Substitutions in a minibinder against a Burkholderia Fis family regulator

A tyrosine with hydrogen bonding and aromatic surface to offer sits beside a strip of nonpolar residues on our target, a Fis family transcriptional regulator from the Burkholderia cepacia complex. Against this mostly helical site lies a 72-residue minibinder. All structures and effects on binding here come from prediction, so they are plausible estimates and not measurements.

Target sequence: MSTAHVRAISLENHLALATIRSGHGTSETMIALLRVLYLGYFIVEPDVSDSDLSLFLASEVLLQQSIDSATSELEWSLPTDRLGPIEQLLLRMDALVAGVPKYRYLEAWSKLSRFAESADLSPIPGSKLKEASL

Starting binder: ESKERVRFILDFLMRVLEDYIAEENVDAKVVYGLIKSILRRIAVSVSDPEVRALVEEFLEELSELFEEFLEQ

Here is the predicted structure of the unmutated complex.
């Protein structure tokens, strides 16, 4: 992918985090962060490491907490002291987008689209959302 | 009341999808799926049958909107 395209993706993602950090998060902010989470997982999914998996699972829990806050208080906030995993997720995504061949990026989008058609709450192995969905 | 808050959130999400469709954004399918993910997470977060029924109603409306987009 072009350097300009890679930079545009990174800026969009980091702006979403900055928006949540400032207390101005919205449902569009959550869409953007979930996209980072699941796209990142699908990019590395063929050979995902334990450290990547732990990061994705921790990030998913935090994003669920933001959704919980929105349903209880109409506020898409996250405690500032809990944003570390989301920051690391965005840095990991920056590295992935810069480093992977375009076909892997496009394959990851295709996998995300198939997940979107499913009834699954999460594509990530070990997700606490799967345990909660009884 | 939690049903009113959830309805407000769902209406905003519907508008987001409508905007992506109106702009003919190539990412509309992925956004549709992410919105569905958010709706299901709301249903799990709130163990209220009325909220779950509301979410299912919106999932149906969302599906209809997106299918109309695919027919263009």
């Amino acid at each position: 992918m072009s350097t300009a395209h890679v930079r545009a993706i990174s800026l969009e993602n980091h702006l979403a985090l900055a928006t949540i950090r400032s207390g101005h998060g919205t449902s569009e902010t959550m869409i953007a962060l979930l996209r980072v989470l699941y796209l990142g997982y699908f990019i590395v999914e063929p050979d995902v490491s334990d450290s990547d998996l732990s990061l994705f699972l921790a990030s998913e829990v935090l994003l669920q907490q933001s959704i919980d806050s929105a349903t209880s208080e109409l506020e898409w906030s996250l405690p500032t002291d809990r944003l570390g995993p989301i920051e690391q997720l965005l840095l990991r995504m920056d590295a992935l987008v810069a480093g992977v061949p375009k076909y892997r990026y496009l394959e990851a989008w295709s996998k995300l689209s198939r997940f979107a058609e499913s009834a699954d709450l999460s594509p990530i192995p070990g997700s606490k959302l799967k345990e909660a969905s009884l | 009341e939690s049903k009113e808050r959830v309805r407000f959130i769902l209406d905003f999400l519907m508008r987001v999808l409508e905007d992506y469709i109106a702009e003919e954004n190539v990412d509309a399918k992925v956004v549709y799926g992410l919105i569905k993910s958010i709706l299901r997470r709301i249903a799990v977060s709130v163990s209220d049958p009325e909220v779950r029924a509301l979410v299912e109603e919106f999932l149906e409306e969302l599906s209809e909107l997106f299918e109309e987009f695919l027919e263009q």

That tyrosine is target Tyr38, and it hydrogen bonds to Arg41 on the binder's second helix. Binder Leu34, Ile35 and Ile38 gather around target Ile31, while the binder's first helix brings Arg5, Phe8 and Ile9 against target Leu74. Each round makes substitutions in the parent, the best design up to that point, and is judged against it.

Round 1. Ile42 to Phe ranks far lower than the parent. In the parent, this second-helix isoleucine rests against target Thr71; with phenylalanine, the binder cannot be placed reliably at all. The likely reason is that a rigid ring needs more room than this spot offers.

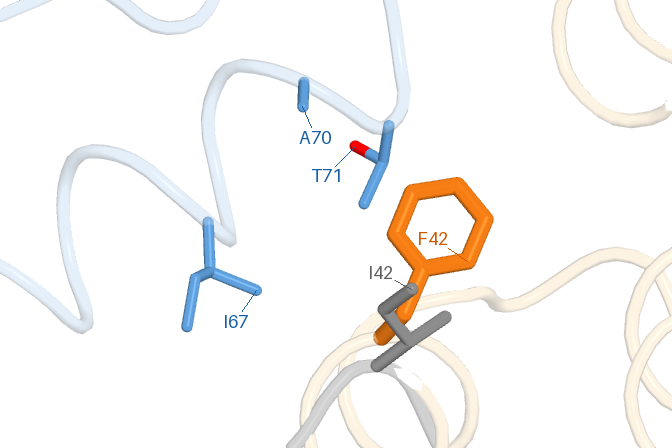
Binder Ile42 to Phe near target Ile67, Ala70 and Thr71, with the old side chain gray, the new one orange and target residues blue. Throughout, dashed lines are the polar contacts of just the one model drawn; the text counts only contacts that most of the models share.

Round 2. Val30 to Pro leaves computed binding about level, and the parent stays. Proline keeps the valine's contacts with target Trp109 and Leu112. It usually disrupts helices, but near the start of the second helix its missing amide hydrogen probably matters little.

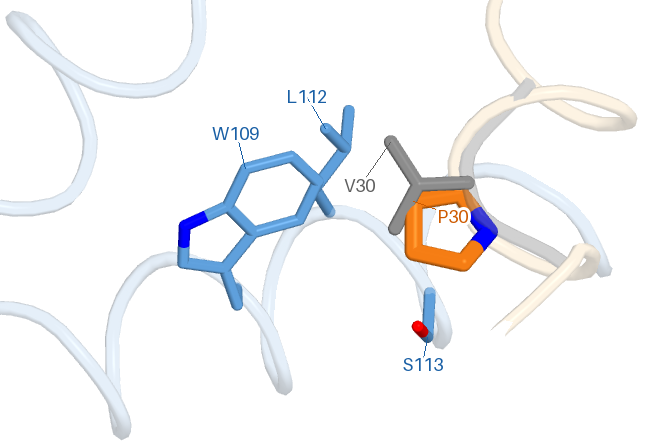
Binder Val30 to Pro, with target Trp109, Leu112 and Ser113.

Round 3. With Leu34 to Lys, computed binding goes down steeply. The binder's leucine lies against target Ile31, Leu34 and Arg35, and the lysine variant has no dependable docking. Burying a charge among nonpolar side chains, close to a positive arginine, is presumably too costly.

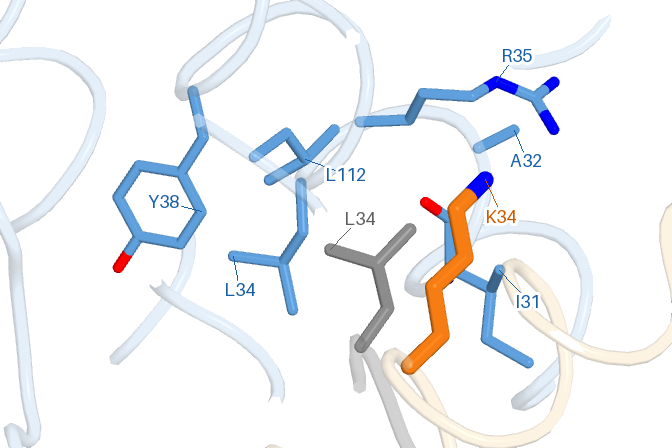
Binder Leu34 to Lys, overlaid on the parent's pose, with target Ile31, Ala32, Leu34, Arg35, Tyr38 and Leu112.

Round 4. Glu1 to Ser with Phe12 to Asn is superior by the score and becomes the parent. Position 1 makes no lasting contact either way. On the first helix, Phe12 only grazes target Ser27, whereas asparagine hydrogen bonds to it. An amide suits a hydroxyl neighbor, though neither substitution is tested alone.

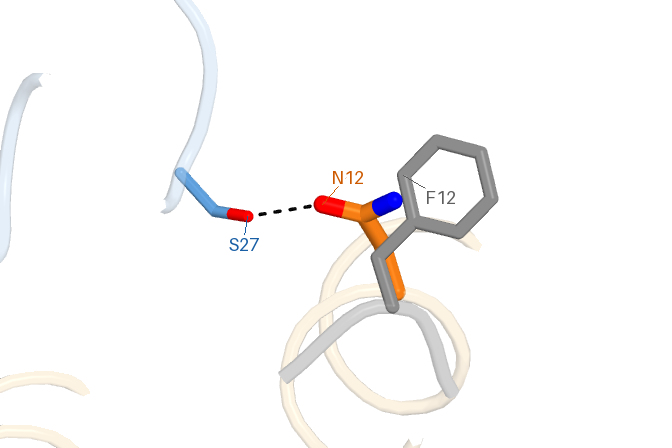
Binder Phe12 to Asn beside target Ser27.

Round 5. Arg5 to Phe and Phe8 to Gly together score below the parent. Arg5 hydrogen bonds to the backbone of target Thr71 and Ser72; phenylalanine cannot, and merely leans on target Glu73 and Leu74. Gly8 gives up the contact with target Leu74 and may also loosen the first helix. Either loss could be responsible.

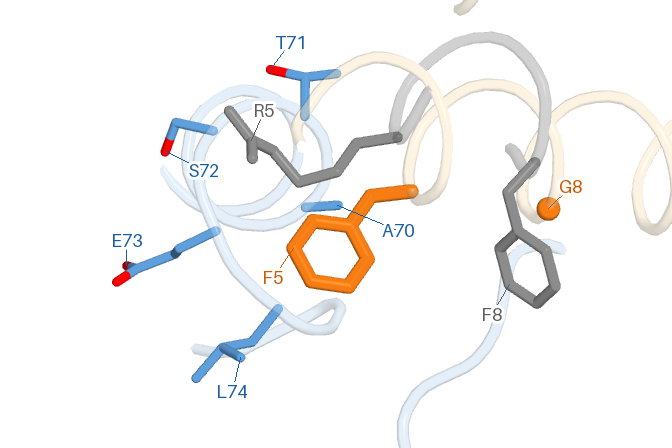
Binder Arg5 to Phe and Phe8 to Gly, with target Ala70, Thr71, Ser72, Glu73 and Leu74.

Round 6. Arg40 to Asn scores about the same as the parent and is not kept. The arginine reaches from the second helix to a target loop, bonding to the backbone of Ser118 and touching Ala119 and Leu121. Asparagine retains only the Leu121 contact, so that hydrogen bond appears dispensable.

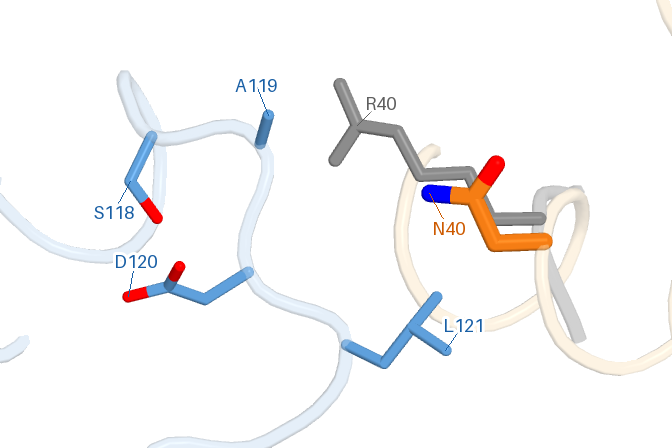
Binder Arg40 to Asn, with target Ser118, Ala119, Asp120 and Leu121.

Round 7. Combining Val30 to Thr with Arg40 to Phe makes no real difference to the ranking. Threonine keeps target Leu112 but loses Trp109. Phenylalanine gives up the loop hydrogen bond and lies against target Leu121 and Leu134. Both positions seem tolerant of a change in polarity, and the parent stands.

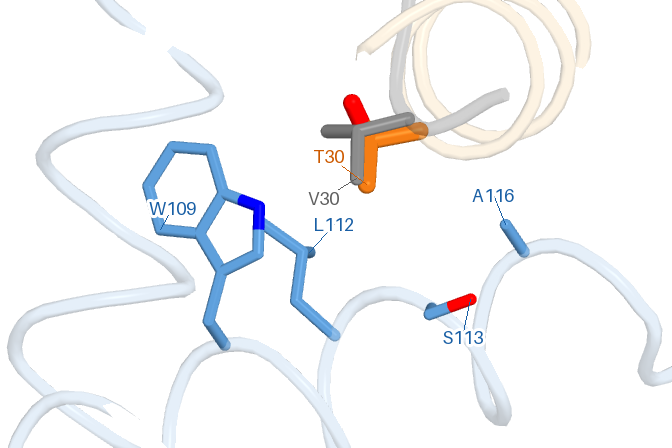
Binder Val30 to Thr, with target Trp109, Leu112, Ser113 and Ala116.

Round 8. Arg5 to Phe, Val16 to Ile and Arg40 to Lys make a design that is inferior by the score. Ile16 adds target Ser27 to the valine's contacts, and Lys40 bonds to the backbone of target Ala119 instead of Ser118. Phe5 again forfeits the backbone bonds, while binder Phe8 loses target Leu74 and binder Ile9 loses target Ala70 and Thr71. I suspect position 5, though it is not isolated.

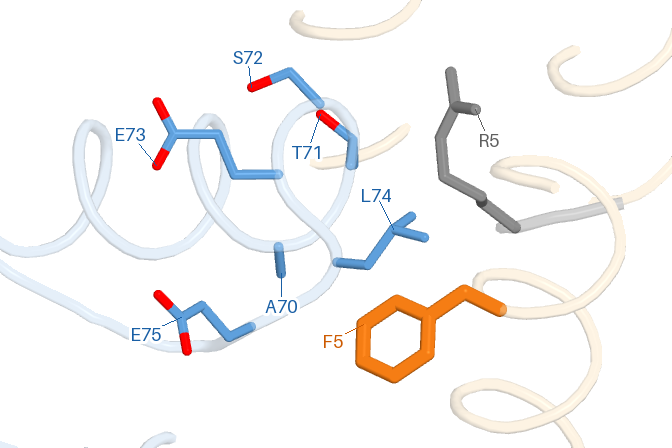
Binder Arg5 to Phe, with target Ala70, Thr71, Ser72, Glu73, Leu74 and Glu75.

Round 9. Val44 to Phe ranks level with the parent, which stays. Late in the second helix, the valine just brushes target Leu121, while the ring reaches target Leu129 and Ala132. Extra nonpolar contact at this edge seems to buy little.

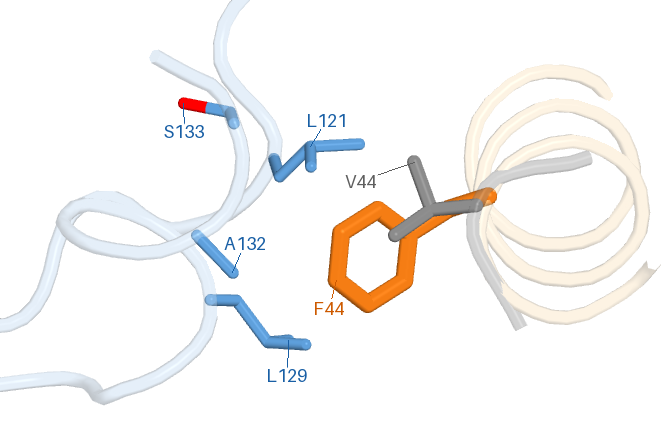
Binder Val44 to Phe, with target Leu121, Leu129, Ala132 and Ser133.

Round 10. Leu13 to Glu, Asp27 to Tyr and Leu34 to Asp send computed binding sharply down. No credible complex emerges. In the parent, Leu13 touches target Ser27, and Asp27, in a loop, skims target Arg35 and Trp109. Given round 3, a charge at binder position 34 could suffice to explain this, but the other substitutions may contribute.

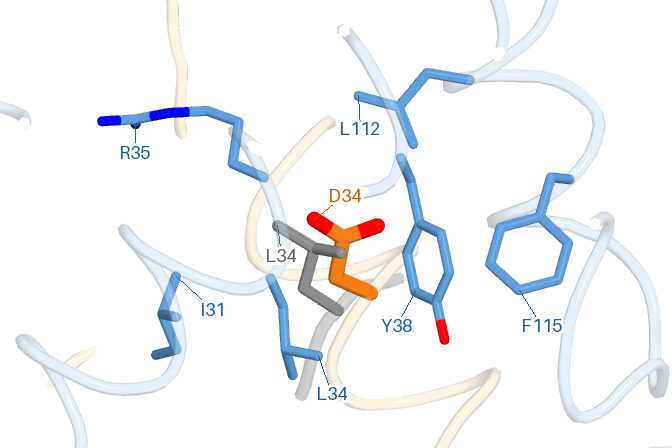
Binder Leu34 to Asp, overlaid on the parent's pose, with target Ile31, Leu34, Arg35, Tyr38, Leu112 and Phe115.

Round 11. The combination of Val30 to Lys, Lys36 to Leu and Arg41 to Ser scores far below the parent. Its placement is too uncertain to read. Serine is too short to replace Arg41, which bonds to target Tyr38, Glu60 and the Leu121 backbone. Leucine cannot keep Lys36's bond to the backbone of target Ala116, and Lys30 brings charge to a nonpolar contact. The blame cannot be divided.

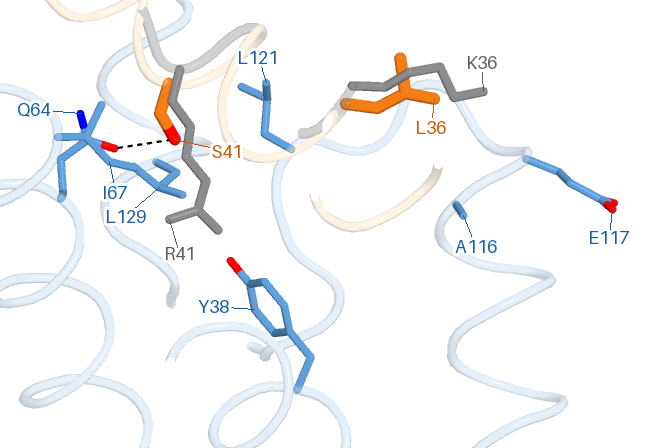
Binder Arg41 to Ser and Lys36 to Leu, with target Tyr38, Gln64, Ile67, Ala116, Glu117, Leu121 and Leu129.

Round 12. After Val46 to Leu, computed binding is essentially unchanged, and the parent is retained. Both side chains only glance off target Thr71 from the loop after the second helix, so the added length apparently finds nothing to fill.

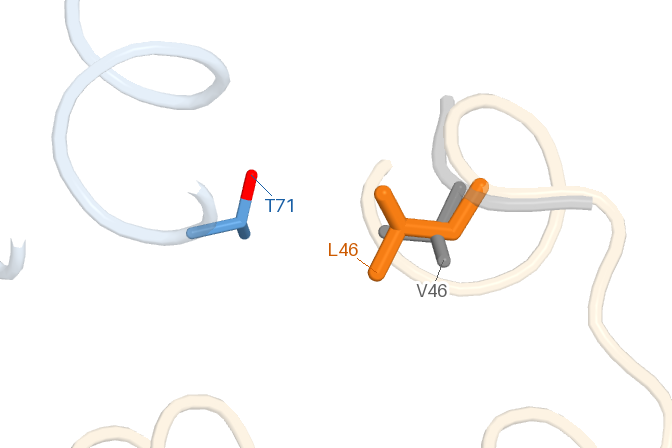
Binder Val46 to Leu beside target Thr71.

Round 13. Arg5 to Asn, Asn12 to Gln and Leu13 to Gln rank alongside the parent without replacing it. Asn5 preserves the bonds to the backbone of target Thr71 and Ser72. Gln12 still hydrogen bonds to target Ser27, and Gln13 still touches it. Set beside the phenylalanine variants, this suggests that position 5 needs a hydrogen bond donor more than a charge.

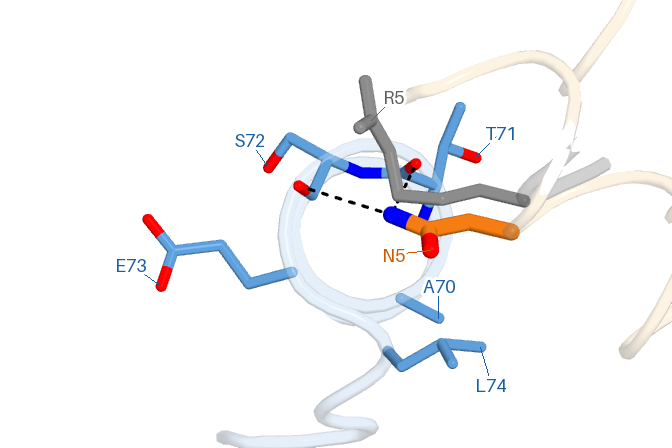
Binder Arg5 to Asn, with target Ala70, Thr71, Ser72, Glu73 and Leu74.

Round 14. Arg41 to Lys ranks higher and is carried forward. Lysine loses the salt bridge to target Glu60 but keeps the bonds to target Tyr38 and the Leu121 backbone, and its stem still lies along target Gln64, Ile67 and Leu129. A backbone hydrogen bond with target Gln64 appears, and binder Ile38 regains target Ile31. The slimmer side chain may let the helix seat better.

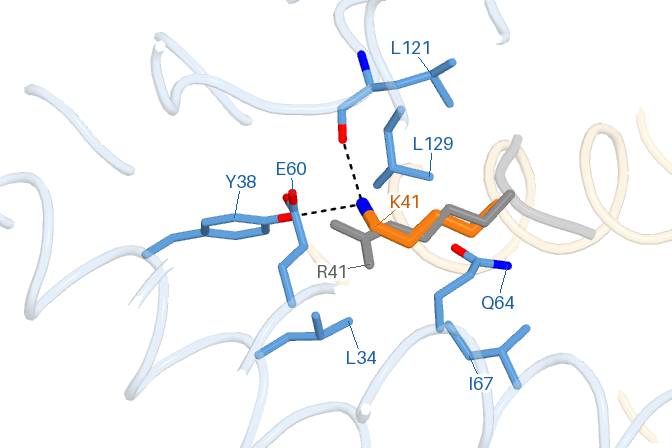
Binder Arg41 to Lys, with target Leu34, Tyr38, Glu60, Gln64, Ile67, Leu121 and Leu129.

Round 15. Arg5 to Phe paired with Lys36 to Leu is far inferior by the score. Both remove hydrogen bonds to target backbone, at Thr71 and Ser72 for position 5 and at Ala116 for position 36. Binder Phe8 and Ile9 also let go of target Leu74, so the first helix probably sits less well, though Leu36 may share the cost.

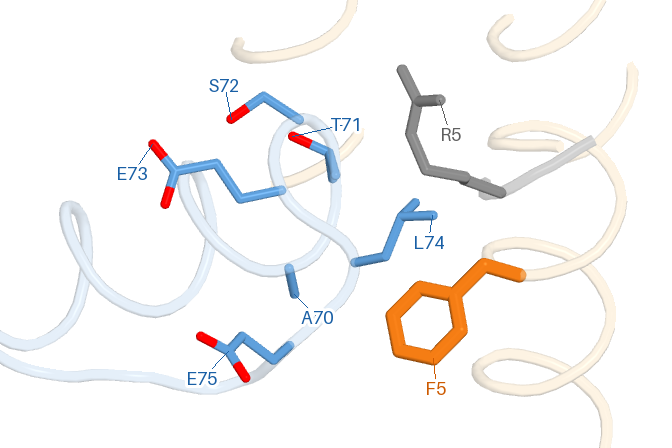
Binder Arg5 to Phe, with target Ala70, Thr71, Ser72, Glu73, Leu74 and Glu75.

Round 16. For Leu34 to Ala with Ser37 to Ala, computed binding goes a long way down. The binder adopts a different pose, with Ala34 against target Trp109 and Leu112 instead of Ile31, Leu34 and Arg35. Ala37 meets target Ala116, where the serine lightly touched target Tyr38, Phe115 and Leu121. Alanine is uncharged, so position 34 probably needs bulk as well as nonpolar character.

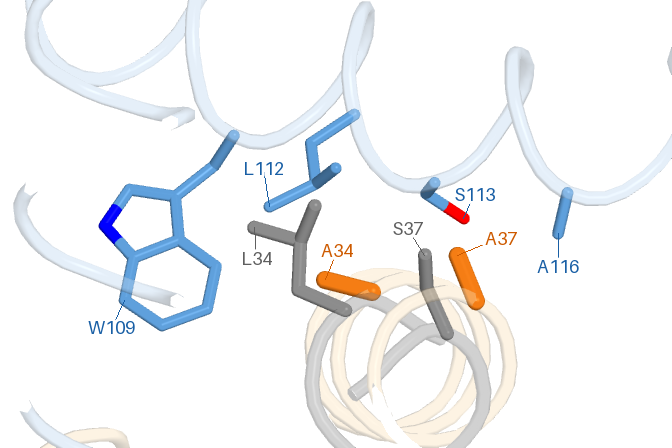
Binder Leu34 to Ala and Ser37 to Ala, the old binder overlaid on the new pose, with target Trp109, Leu112, Ser113 and Ala116.

Round 17. Leu13 to His, Lys29 to Arg and Val44 to Leu rank much lower. His13 gains a hydrogen bond to target Ser27 and a contact with target Trp76, Arg29 keeps the salt bridge to target Glu117, and Leu44 loses target Leu121. Binder Val6 and Val46 slip off target Thr71. These modest changes do not explain so large a drop.

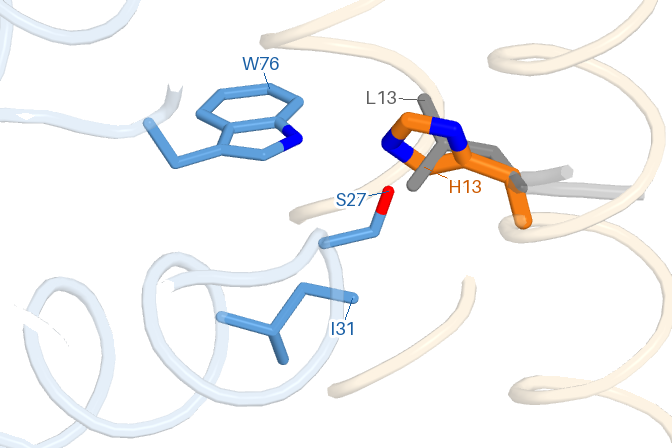
Binder Leu13 to His, with target Ser27, Ile31 and Trp76.

Round 18. Val30 to His with Phe69 to Tyr scores above the parent and takes its place. Histidine keeps target Trp109, plausibly a good partner for a ring, and gives up target Leu112, which binder Leu34 now reaches. Binder Arg40 bonds to the backbone of target Ala116 as Lys36 releases it. Position 69, on the third helix, stays clear of the target but could act through the fold, so the credit is uncertain.

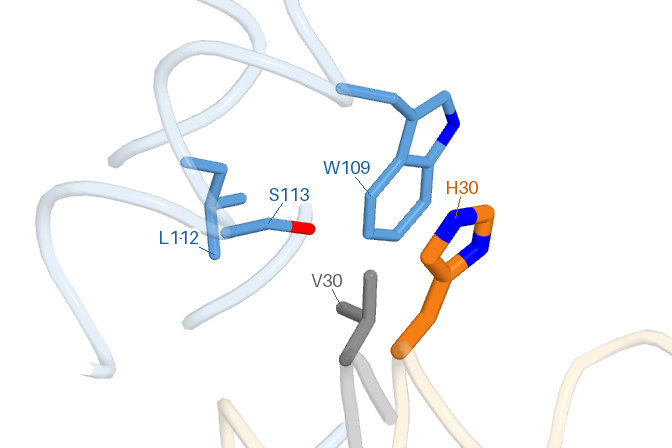
Binder Val30 to His, with target Trp109, Leu112 and Ser113.

Round 19. With Ser37 to Ile, Ile38 to Leu and Ser47 to Lys, computed binding goes up, and all are kept. Ile37 lies against target Tyr38, Phe115 and Ala116, where serine made only faint contact. Leu38 holds target Met30 and Leu34 and trades Ile31 for Ile67 and Trp76. Position 47, in a loop, makes no lasting contact either way. Fuller nonpolar packing is the likeliest explanation, and the gain comes despite binder Asn12 losing its bond to target Ser27.

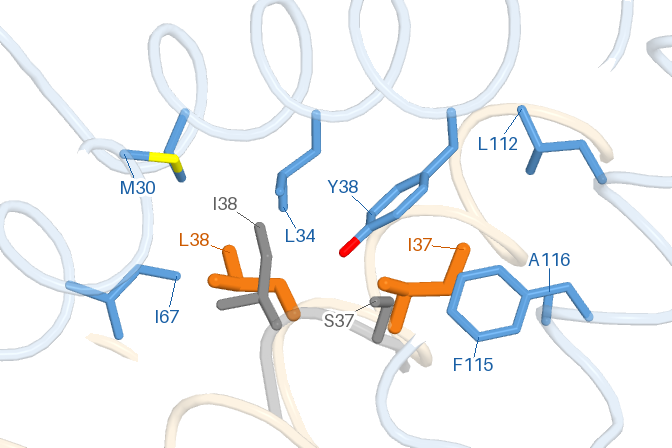
Binder Ile38 to Leu and Ser37 to Ile, with target Met30, Leu34, Tyr38, Ile67, Leu112, Phe115 and Ala116.

The round 19 design is the best overall, ranking far higher than the start with a confidently predicted interface. It carries Ser1, Asn12, His30, Ile37, Leu38, Lys41, Lys47 and Tyr69.

Final binder: SSKERVRFILDNLMRVLEDYIAEENVDAKHVYGLIKILLRKIAVSVKDPEVRALVEEFLEELSELFEEYLEQ

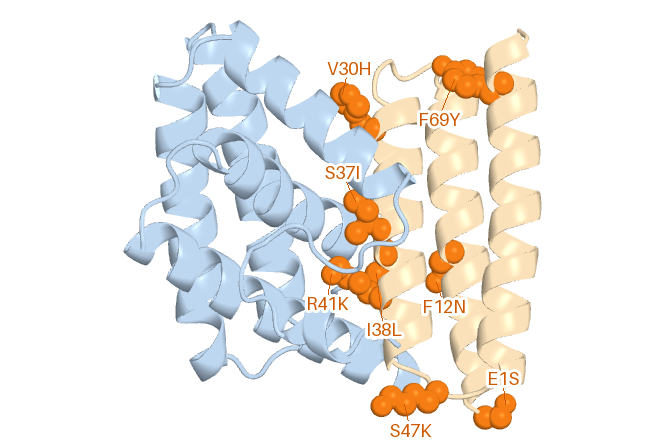
The final complex, with the target pale blue, the binder pale orange and side chains that differ from the start as orange spheres.

The predictions favor a binder whose second helix fills the nonpolar surface beside target Tyr38. That means leucine at binder position 34 and, judging from a combined gain, isoleucine at 37 and leucine at 38. Isoleucine suits position 42, against target Thr71, and lysine is preferred to arginine at 41, where it bonds to target Tyr38 and the Leu121 backbone. On the first helix, they favor a donor such as arginine or asparagine at position 5 for the target's backbone, with Phe8 and Ile9 covering target Leu74.

Binder positions 12, 30, 40 and 46 look more forgiving, although an amide at 12 and histidine at 30 each accompany a gain. The predictions argue most directly against lysine at 34 and phenylalanine at 42. From combined substitutions, they also discourage aspartate or alanine at 34, phenylalanine at 5, leucine at 36 and serine at 41.